Reshaping a nanobody against a bacterial carboxylase subunit

The target comes from the alpha subunit of a bacterial acetyl/propionyl-CoA carboxylase.

Target sequence: MEKEGNKMIGSVLSPMPGIITEIFVQVGDKVNTEDELMILEAMKMENPIVAPVPGTVLEIKVAVQEHVQSDQVLVVIK

The binder is a nanobody, numbered sequentially rather than by an antibody scheme.

Starting sequence: QVQLQESGGGLVQPGGSLRLSCAASGTTLGNRKVGWYRQAPGKERELVASIMGSVFLLYAESVEGRFTISRDNVKNTLYLQMNSLKPEDTAMYYCRDFNTGSWGQGTQVTVSS

Computed backbone of the complex, before any changes:
Amino acid sequence: MEKEGNKMIGSVLSPMPGIITEIFVQVGDKVNTEDELMILEAMKMENPIVAPVPGTVLEIKVAVQEHVQSDQVLVVIK
Amino acid sequence: QVQLQESGGGLVQPGGSLRLSCAASGTTLGNRKVGWYRQAPGKERELVASIMGSVFLLYAESVEGRFTISRDNVKNTLYLQMNSLKPEDTAMYYCRDFNTGSWGQGTQVTVSS
């Protein structure tokens, strides 16, 4: 991911506490805006976590069935 | 009319730390896209870090791991914590509200031995 003449690194955060129930991507995958990365179950609802920008998945910092907090980094995109 | 006021800049040794603040009035920073730019003499402004709502942080690769952007919605203030500062971080630092395109007046950061 590159903007304004410099390379940028993006971190996708959890918007709320919950449990990661599915992960659809792996390190090295190319993603586009709105591509589903994983499912966060919160408040008895499945919430898709999507890529907010295009890029390549650099790191997945959570696992299926992991409990996560608000603002926890889930995926790093480059 | 949106007003953004940066503060917290100064002269610091390499390896040092500074915390920049950007106080906003006339708008609520809330879930808006907001960020920090910097401009060294003779260079274009470059994006350093931005935060979009509560779901995405973006950092220039050159500052990733050293700088941390954050926002306090109660104080309506954007922060940039800068650690492990290097001479190449020397620049005027500006905060920006991307929704209105507004800029602050800047705060100078100088990293020098």
């Amino acid at each position: 991911m590159e903007k304004e003449g410099n390379k940028m690194i993006g971190s996708v955060l959890s918007p709320m506490p919950g449990i990661i129930t599915e992960i659809f991507v792996q390190v090295g995958d190319k993603v586009n805006t709105e591509d589903e990365l994983m499912i966060l179950e919160a408040m008895k609802m499945e919430n898709p976590i999507v890529a907010p920008v295009p890029g390549t998945v650099l790191e997945i910092k959570v696992a299926v069935q992991e409990h996560v907090q608000s603002d926890q980094v889930l995926v790093v995109i480059k | 009319q949106v007003q953004l006021q940066e503060s917290g800049g100064g002269l610091v040794q390499p390896g040092g730390s500074l915390r920049l603040s950007c106080a906003a009035s006339g708008t609520t920073l809330g879930n808006r896209k907001v960020g920090w730019y910097r401009q060294a003499p003779g260079k274009e402004r470059e994006l350093v870090a931005s935060i979009m709502g509560s779901v995405f942080l973006l950092y220039a690769e050159s500052v990733e791991g050293r700088f941390t952007i954050s926002r306090d919605n109660v104080k309506n203030t954007l922060y940039l914590q800068m650690n492990s500062l290097k001479p190449e971080d020397t620049a005027m630092y500006y905060c920006r509200d991307f929704n209105t395109g507004s800029w602050g007046q800047g705060t100078q950061v100088t990293v020098s031995s």

The site is an exposed target strand running from Lys7 to Leu13, beside a loop bearing Pro52 and Val53. The binder's CDR2 pairs with this strand through backbone hydrogen bonds. Every structure and effect on binding here is computed, not measured. Each variant makes two changes to the current lead, initially the starting design, so their separate effects remain uncertain.

Changing valine 55 to leucine and leucine 58 to phenylalanine, both in CDR2, lowers predicted affinity. Leu55 gains packing against target Leu13 and Pro15, but Phe58 leaves target Met8 for Gly10, Pro52 and Val53. The binder's Phe56 loses part of its hold there, suggesting that the two rings compete.

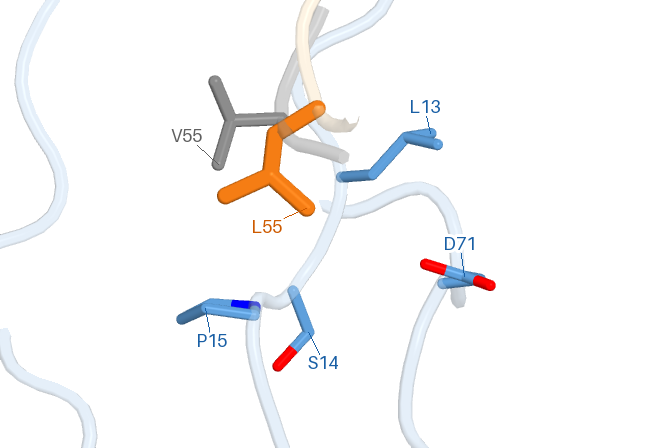
Valine 55 to leucine near target Leu13 and Pro15, with the old side chain gray, the new one orange and target residues blue. Dashes in these pictures mark polar contacts in a single prediction; the text goes by what most predictions agree on, which may be fewer bonds.

Carrying phenylalanine 56 to tryptophan and leucine 58 to threonine, the binder is expected to attach far less firmly. No reliable pose emerges. The original Phe56 covers target Gly10, Ser11, Val12, Pro52 and Val53, a largely nonpolar patch suited to a flat ring, while Leu58 rests on target Met8.

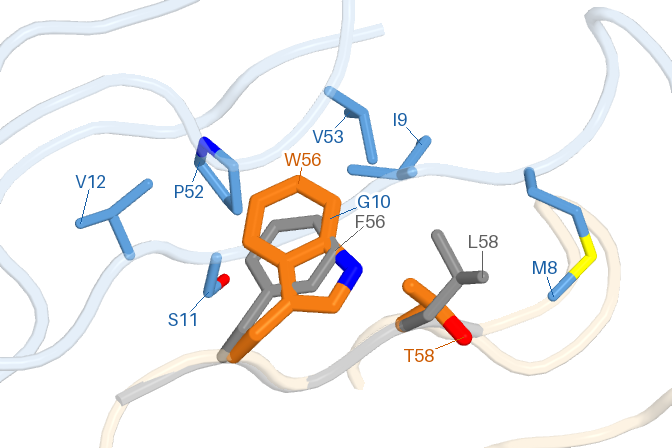
Phenylalanine 56 to tryptophan and leucine 58 to threonine, with target Met8, Val12 and Pro52.

Should leucine 57 to isoleucine and leucine 58 to tryptophan be made, predicted recognition deteriorates sharply. The model cannot place the binder with confidence. Leu57 normally bonds to the backbone of target Ser11 and lies against target Leu13; different branching there, or bulk at 58, may disturb the pairing.

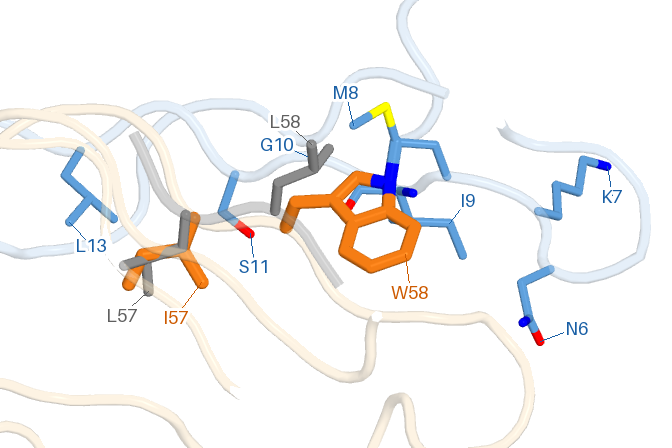
Leucine 57 to isoleucine and leucine 58 to tryptophan, with target Met8, Ser11 and Leu13.

The binder is altered by serine 54 to isoleucine and phenylalanine 56 to glutamine. Its modelled grip loosens greatly, leaving no dependable pose. Ser54 only grazes target Leu13, Ser14 and Asp71, so the likelier cause is a polar amide replacing the ring over the nonpolar patch.

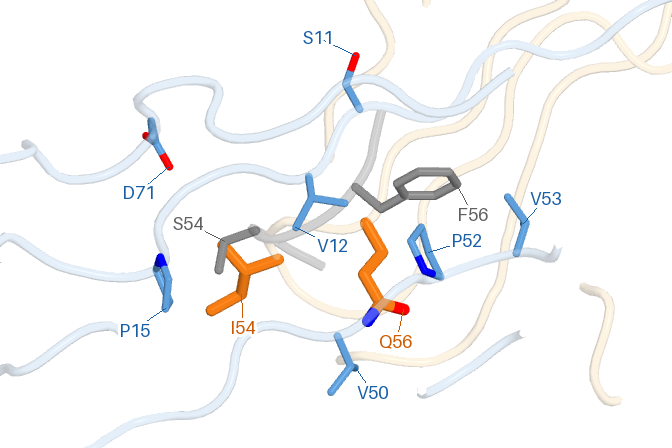
Serine 54 to isoleucine and phenylalanine 56 to glutamine, with target Val12, Pro52 and Asp71.

Next come serine 54 to alanine and tyrosine 59 to histidine. Predicted binding is enhanced, and this variant becomes the current lead. His59 keeps the backbone bond to target Ile9 and adds packing against it, perhaps because the smaller ring fits closer. Ala54 merely brushes target Asp71. The binder's Val55 gains contact with target Leu13, while its Leu58 and Ala60 leave target Met8.

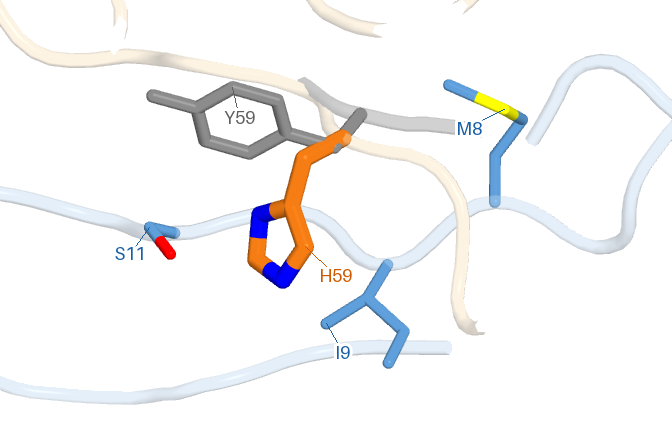
Tyrosine 59 to histidine, with target Met8, Ile9 and Ser11.

With valine 55 to alanine and phenylalanine 56 to leucine, predicted binding is likely worse than the current lead's. Ala55 keeps its backbone bond but no longer packs against target Leu13 and Pro15. Leu56 reaches only target Gly10 and Pro52, so a nonpolar side chain alone seems unable to replace the ring.

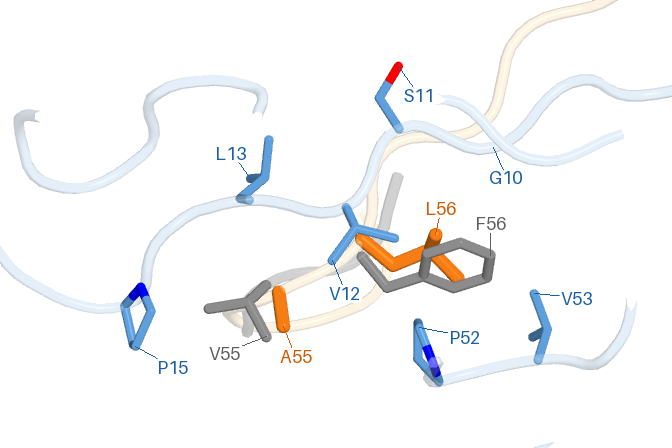
Valine 55 to alanine and phenylalanine 56 to leucine, with target Gly10, Leu13 and Pro52.

Changing methionine 52 to glutamate and valine 55 to threonine raises predicted affinity, and both changes carry forward. The binder's Met52 had no stable partner, whereas Glu52 forms a salt bridge with target Lys3. Thr55, shaped much like valine, preserves the contacts with target Leu13 and Pro15, making the new charge pair the likelier benefit.

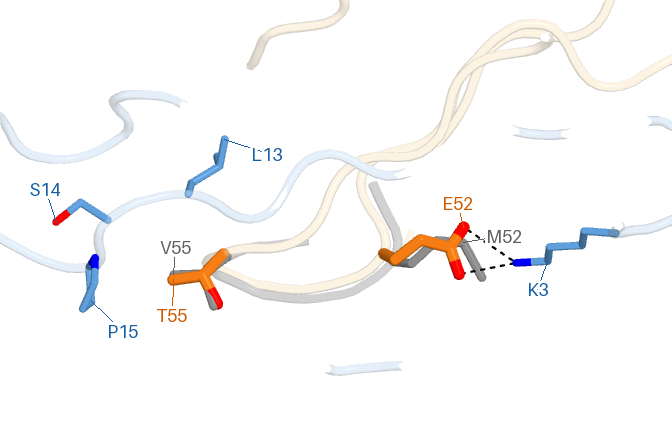
Methionine 52 to glutamate and valine 55 to threonine, with target Lys3, Leu13 and Pro15.

Carrying glutamate 52 to aspartate and phenylalanine 56 to tryptophan, the binder is predicted to attach less firmly. Aspartate keeps the charge but loses the bridge to target Lys3, probably because it is one carbon shorter. Trp56 still covers the nonpolar patch, but both it and Leu58 lose the current lead's contacts with target Met1.

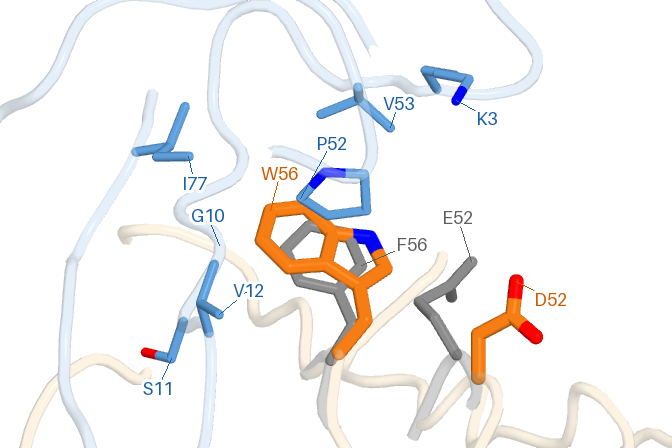
Glutamate 52 to aspartate and phenylalanine 56 to tryptophan, with target Lys3, Val12 and Pro52.

Should threonine 55 to valine and phenylalanine 56 to methionine be made, modelled recognition deteriorates severely. No trustworthy pose results. Valine served at 55 in earlier leads, so suspicion falls on flexible methionine replacing the rigid ring.

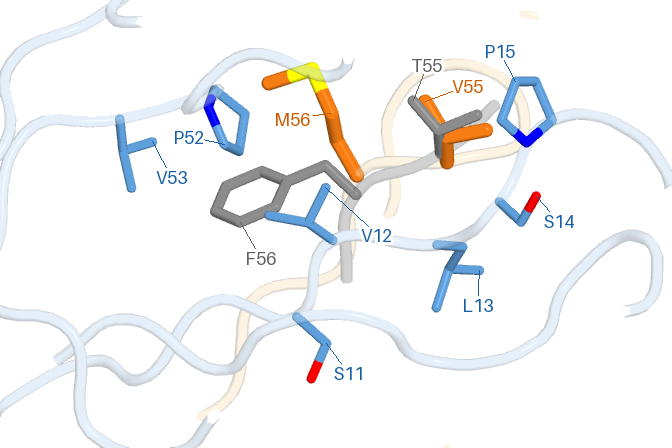
Threonine 55 to valine and phenylalanine 56 to methionine, with target Val12, Leu13 and Pro52.

The binder is altered by leucine 57 to proline and leucine 58 to phenylalanine. Its predicted grip is much looser, and its placement uncertain. Proline lacks the backbone hydrogen used in strand pairing, which could break the link to target Ser11. Phe58 replaces a leucine resting on target Met1 and may again crowd Phe56.

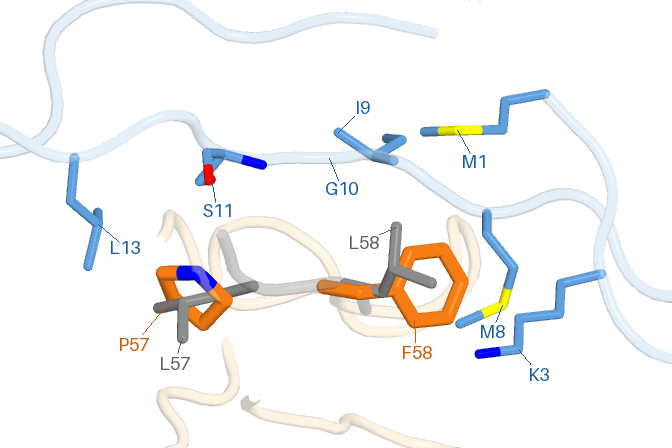
Leucine 57 to proline and leucine 58 to phenylalanine, laid onto the earlier pose, with target Met1, Ser11 and Leu13.

In CDR1, the binder is changed by asparagine 31 to phenylalanine and lysine 33 to tyrosine. Predicted binding improves, making this the current lead. Neither ring contacts the target steadily, nor did Asn31. However, the binder's Lys33 sat near target Lys3, so its replacement plausibly relieves repulsion between positive charges. Framework Leu47 gains a backbone hydrogen bond to target Asn6, while Leu58 leaves target Met1.

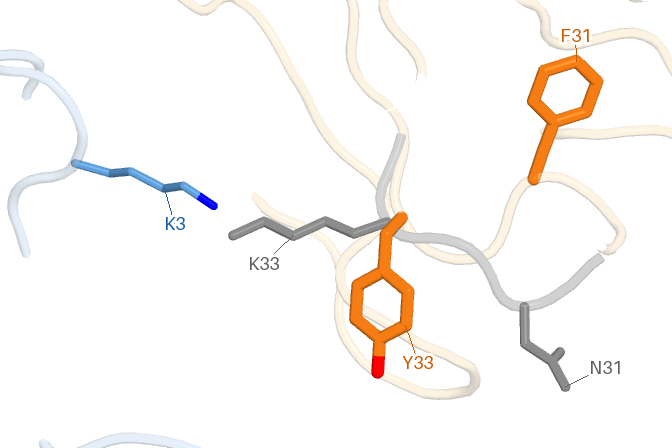
Asparagine 31 to phenylalanine and lysine 33 to tyrosine, with target Lys3.

With threonine 55 to leucine and phenylalanine 56 to isoleucine, computed binding is far worse than the current lead's. The strand pairing slips by one residue: Leu55 takes over much of the ring's patch, and Ile56 bonds to target Ser11. In the framework, Tyr37 loses the hydrogen bond and packing it has with target Glu4 in the current lead, and Leu47 leaves target Lys3. The ring may help set the alignment.

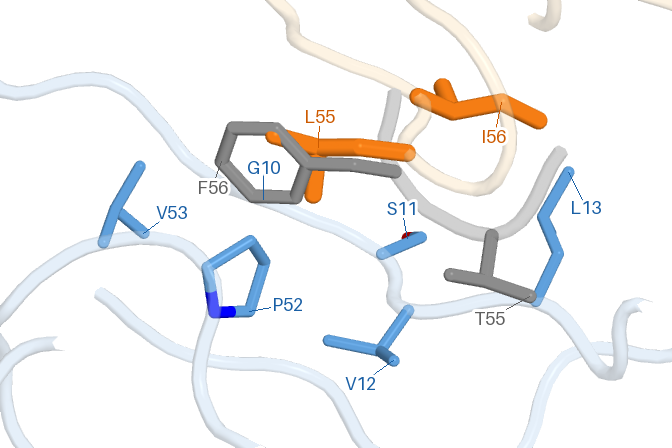
Threonine 55 to leucine and phenylalanine 56 to isoleucine, with the old binder laid onto the new pose beside target Ser11, Leu13 and Pro52.

Reverting glutamate 52 to methionine and histidine 59 to tyrosine greatly lowers predicted affinity. The bridge to target Lys3 and position 59's packing on target Ile9 both disappear, as do the same framework contacts. This supports the value of the earlier changes without separating them.

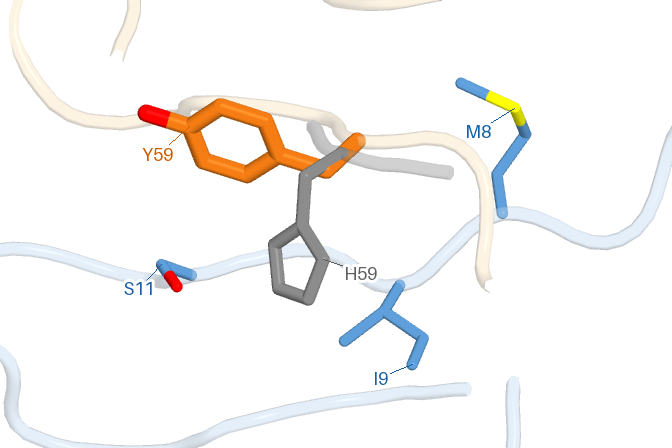
Histidine 59 to tyrosine, with target Met8, Ile9 and Ser11.

Carrying phenylalanine 56 to tyrosine and leucine 57 to serine, the binder is expected to attach much less firmly. Tyr56 retains all the ring's contacts except target Met1. Ser57 keeps its backbone bond, but neither it nor Thr55 now packs against target Leu13, suggesting that backbone pairing needs nonpolar support.

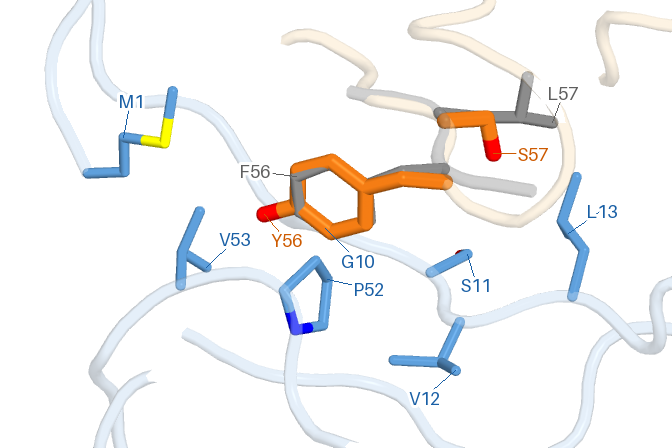
Phenylalanine 56 to tyrosine and leucine 57 to serine, with target Met1, Ser11 and Leu13.

Should alanine 54 to leucine and phenylalanine 56 to proline be made, predicted recognition deteriorates steeply, with no credible pose. Proline removes the ring and may distort the strand, while leucine adds bulk where alanine just skims target Leu13 and Asp71.

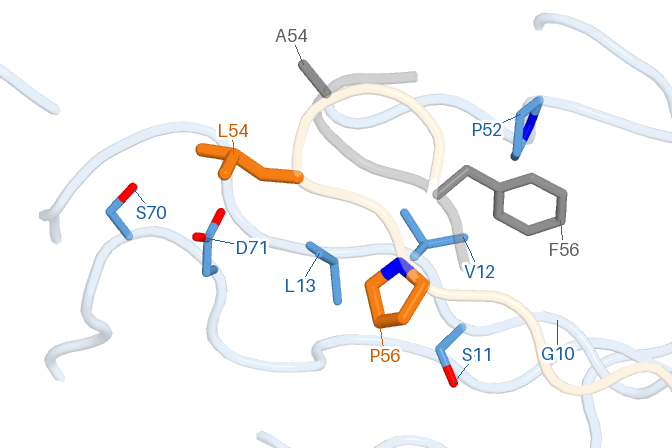
Alanine 54 to leucine and phenylalanine 56 to proline, laid onto the earlier pose, with target Val12, Leu13 and Asp71.

The binder is altered by glutamate 52 to tryptophan and leucine 57 to threonine. Its modelled grip is greatly loosened. Trp52 trades the salt bridge for packing on target Val53, and Thr57 keeps its backbone bond but, like serine, loses target Leu13. The binder's Tyr37 also releases target Glu4.

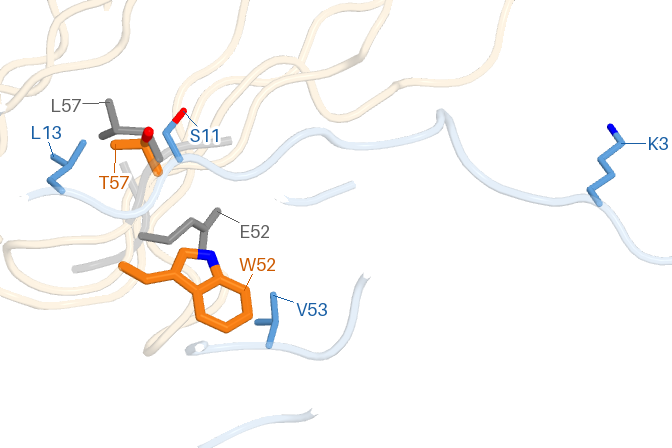
Glutamate 52 to tryptophan and leucine 57 to threonine, with target Lys3, Leu13 and Val53.

The next changes are glutamate 52 to arginine and histidine 59 to tyrosine. Predicted binding is heavily impaired. Arg52 cannot pair with the equally positive target Lys3 and bonds instead to the backbone of target Pro52, while Tyr59 again loses packing on target Ile9. New framework contacts with target Asn6 and Met8 apparently cannot offset these losses and the broken link to target Glu4.

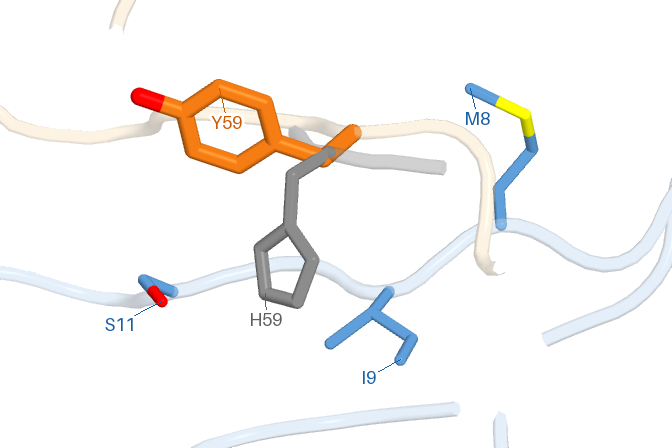
Histidine 59 to tyrosine, shown with target Met8, Ile9 and Ser11.

With alanine 54 to glycine and threonine 55 to serine, predicted binding is about equal to that of the current lead, which stays in place. Gly54 remains peripheral, and Ser55 keeps the backbone bond to target Leu13 while shedding its packing on Leu13 and Pro15. That packing therefore appears dispensable here.

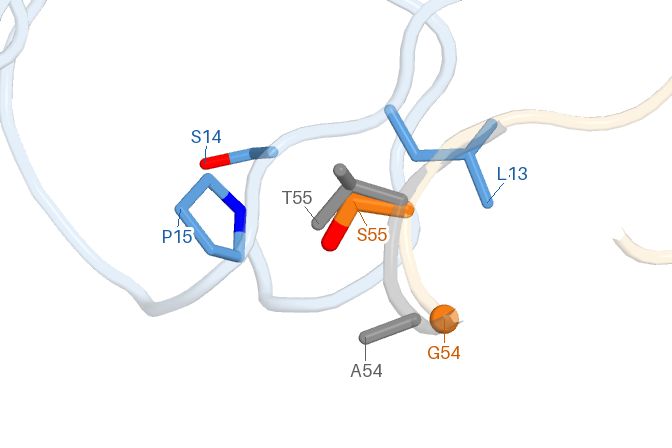
Alanine 54 to glycine and threonine 55 to serine, with target Leu13, Ser14 and Pro15.

Changing phenylalanine 56 to leucine and leucine 58 to histidine sharply lowers predicted affinity. No convincing pose forms. Leucine covered less of the patch earlier, and the more polar histidine may poorly replace Leu58 against target Met8.

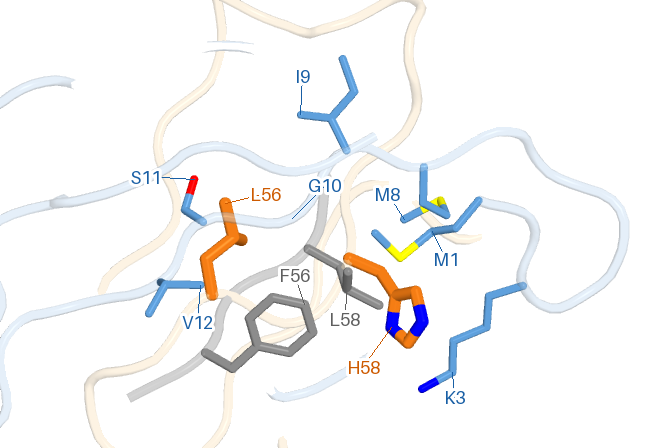
Phenylalanine 56 to leucine and leucine 58 to histidine, laid onto the earlier pose, with target Met8, Gly10 and Val12.

The best design overall carries Phe31, Tyr33, Glu52, Ala54, Thr55 and His59. It is predicted to bind far better than the start, with a confidently modelled interface.

Final sequence: QVQLQESGGGLVQPGGSLRLSCAASGTTLGFRYVGWYRQAPGKERELVASIEGATFLLHAESVEGRFTISRDNVKNTLYLQMNSLKPEDTAMYYCRDFNTGSWGQGTQVTVSS

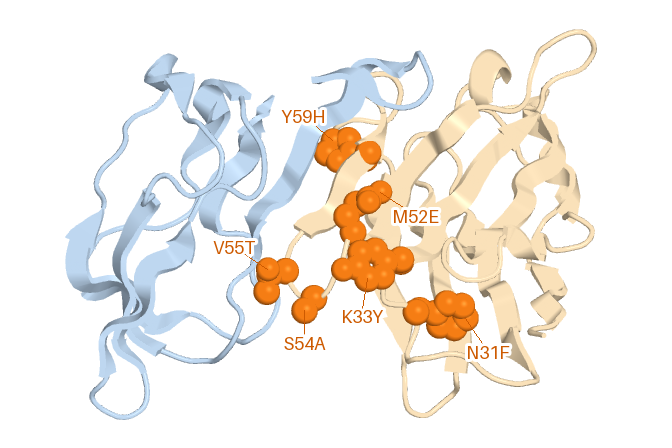
The final complex, with the target pale blue, the binder pale orange and the changed side chains as orange spheres.

The predictions favor a binder that pairs its backbone at 55, 57 and 59 with target Leu13, Ser11 and Ile9. They favor phenylalanine at 56 over the patch around target Val12 and Pro52, leucine at 57 against target Leu13, leucine at 58 against target Met8, and histidine at 59 against target Ile9. Small side chains suffice at 54 and 55. Near target Lys3, they favor glutamate at 52 and an uncharged residue at 33. The framework contributes too, with Tyr37 meeting target Glu4, Leu47 meeting target Lys3, Asn6 and Met8, and Glu61 and Glu64 lying against target Ile9.

Although no change is tested alone, the predictions argue against replacing the ring at 56, putting proline or small polar residues at 57, placing aromatic bulk at 58, or bringing positive charge near target Lys3.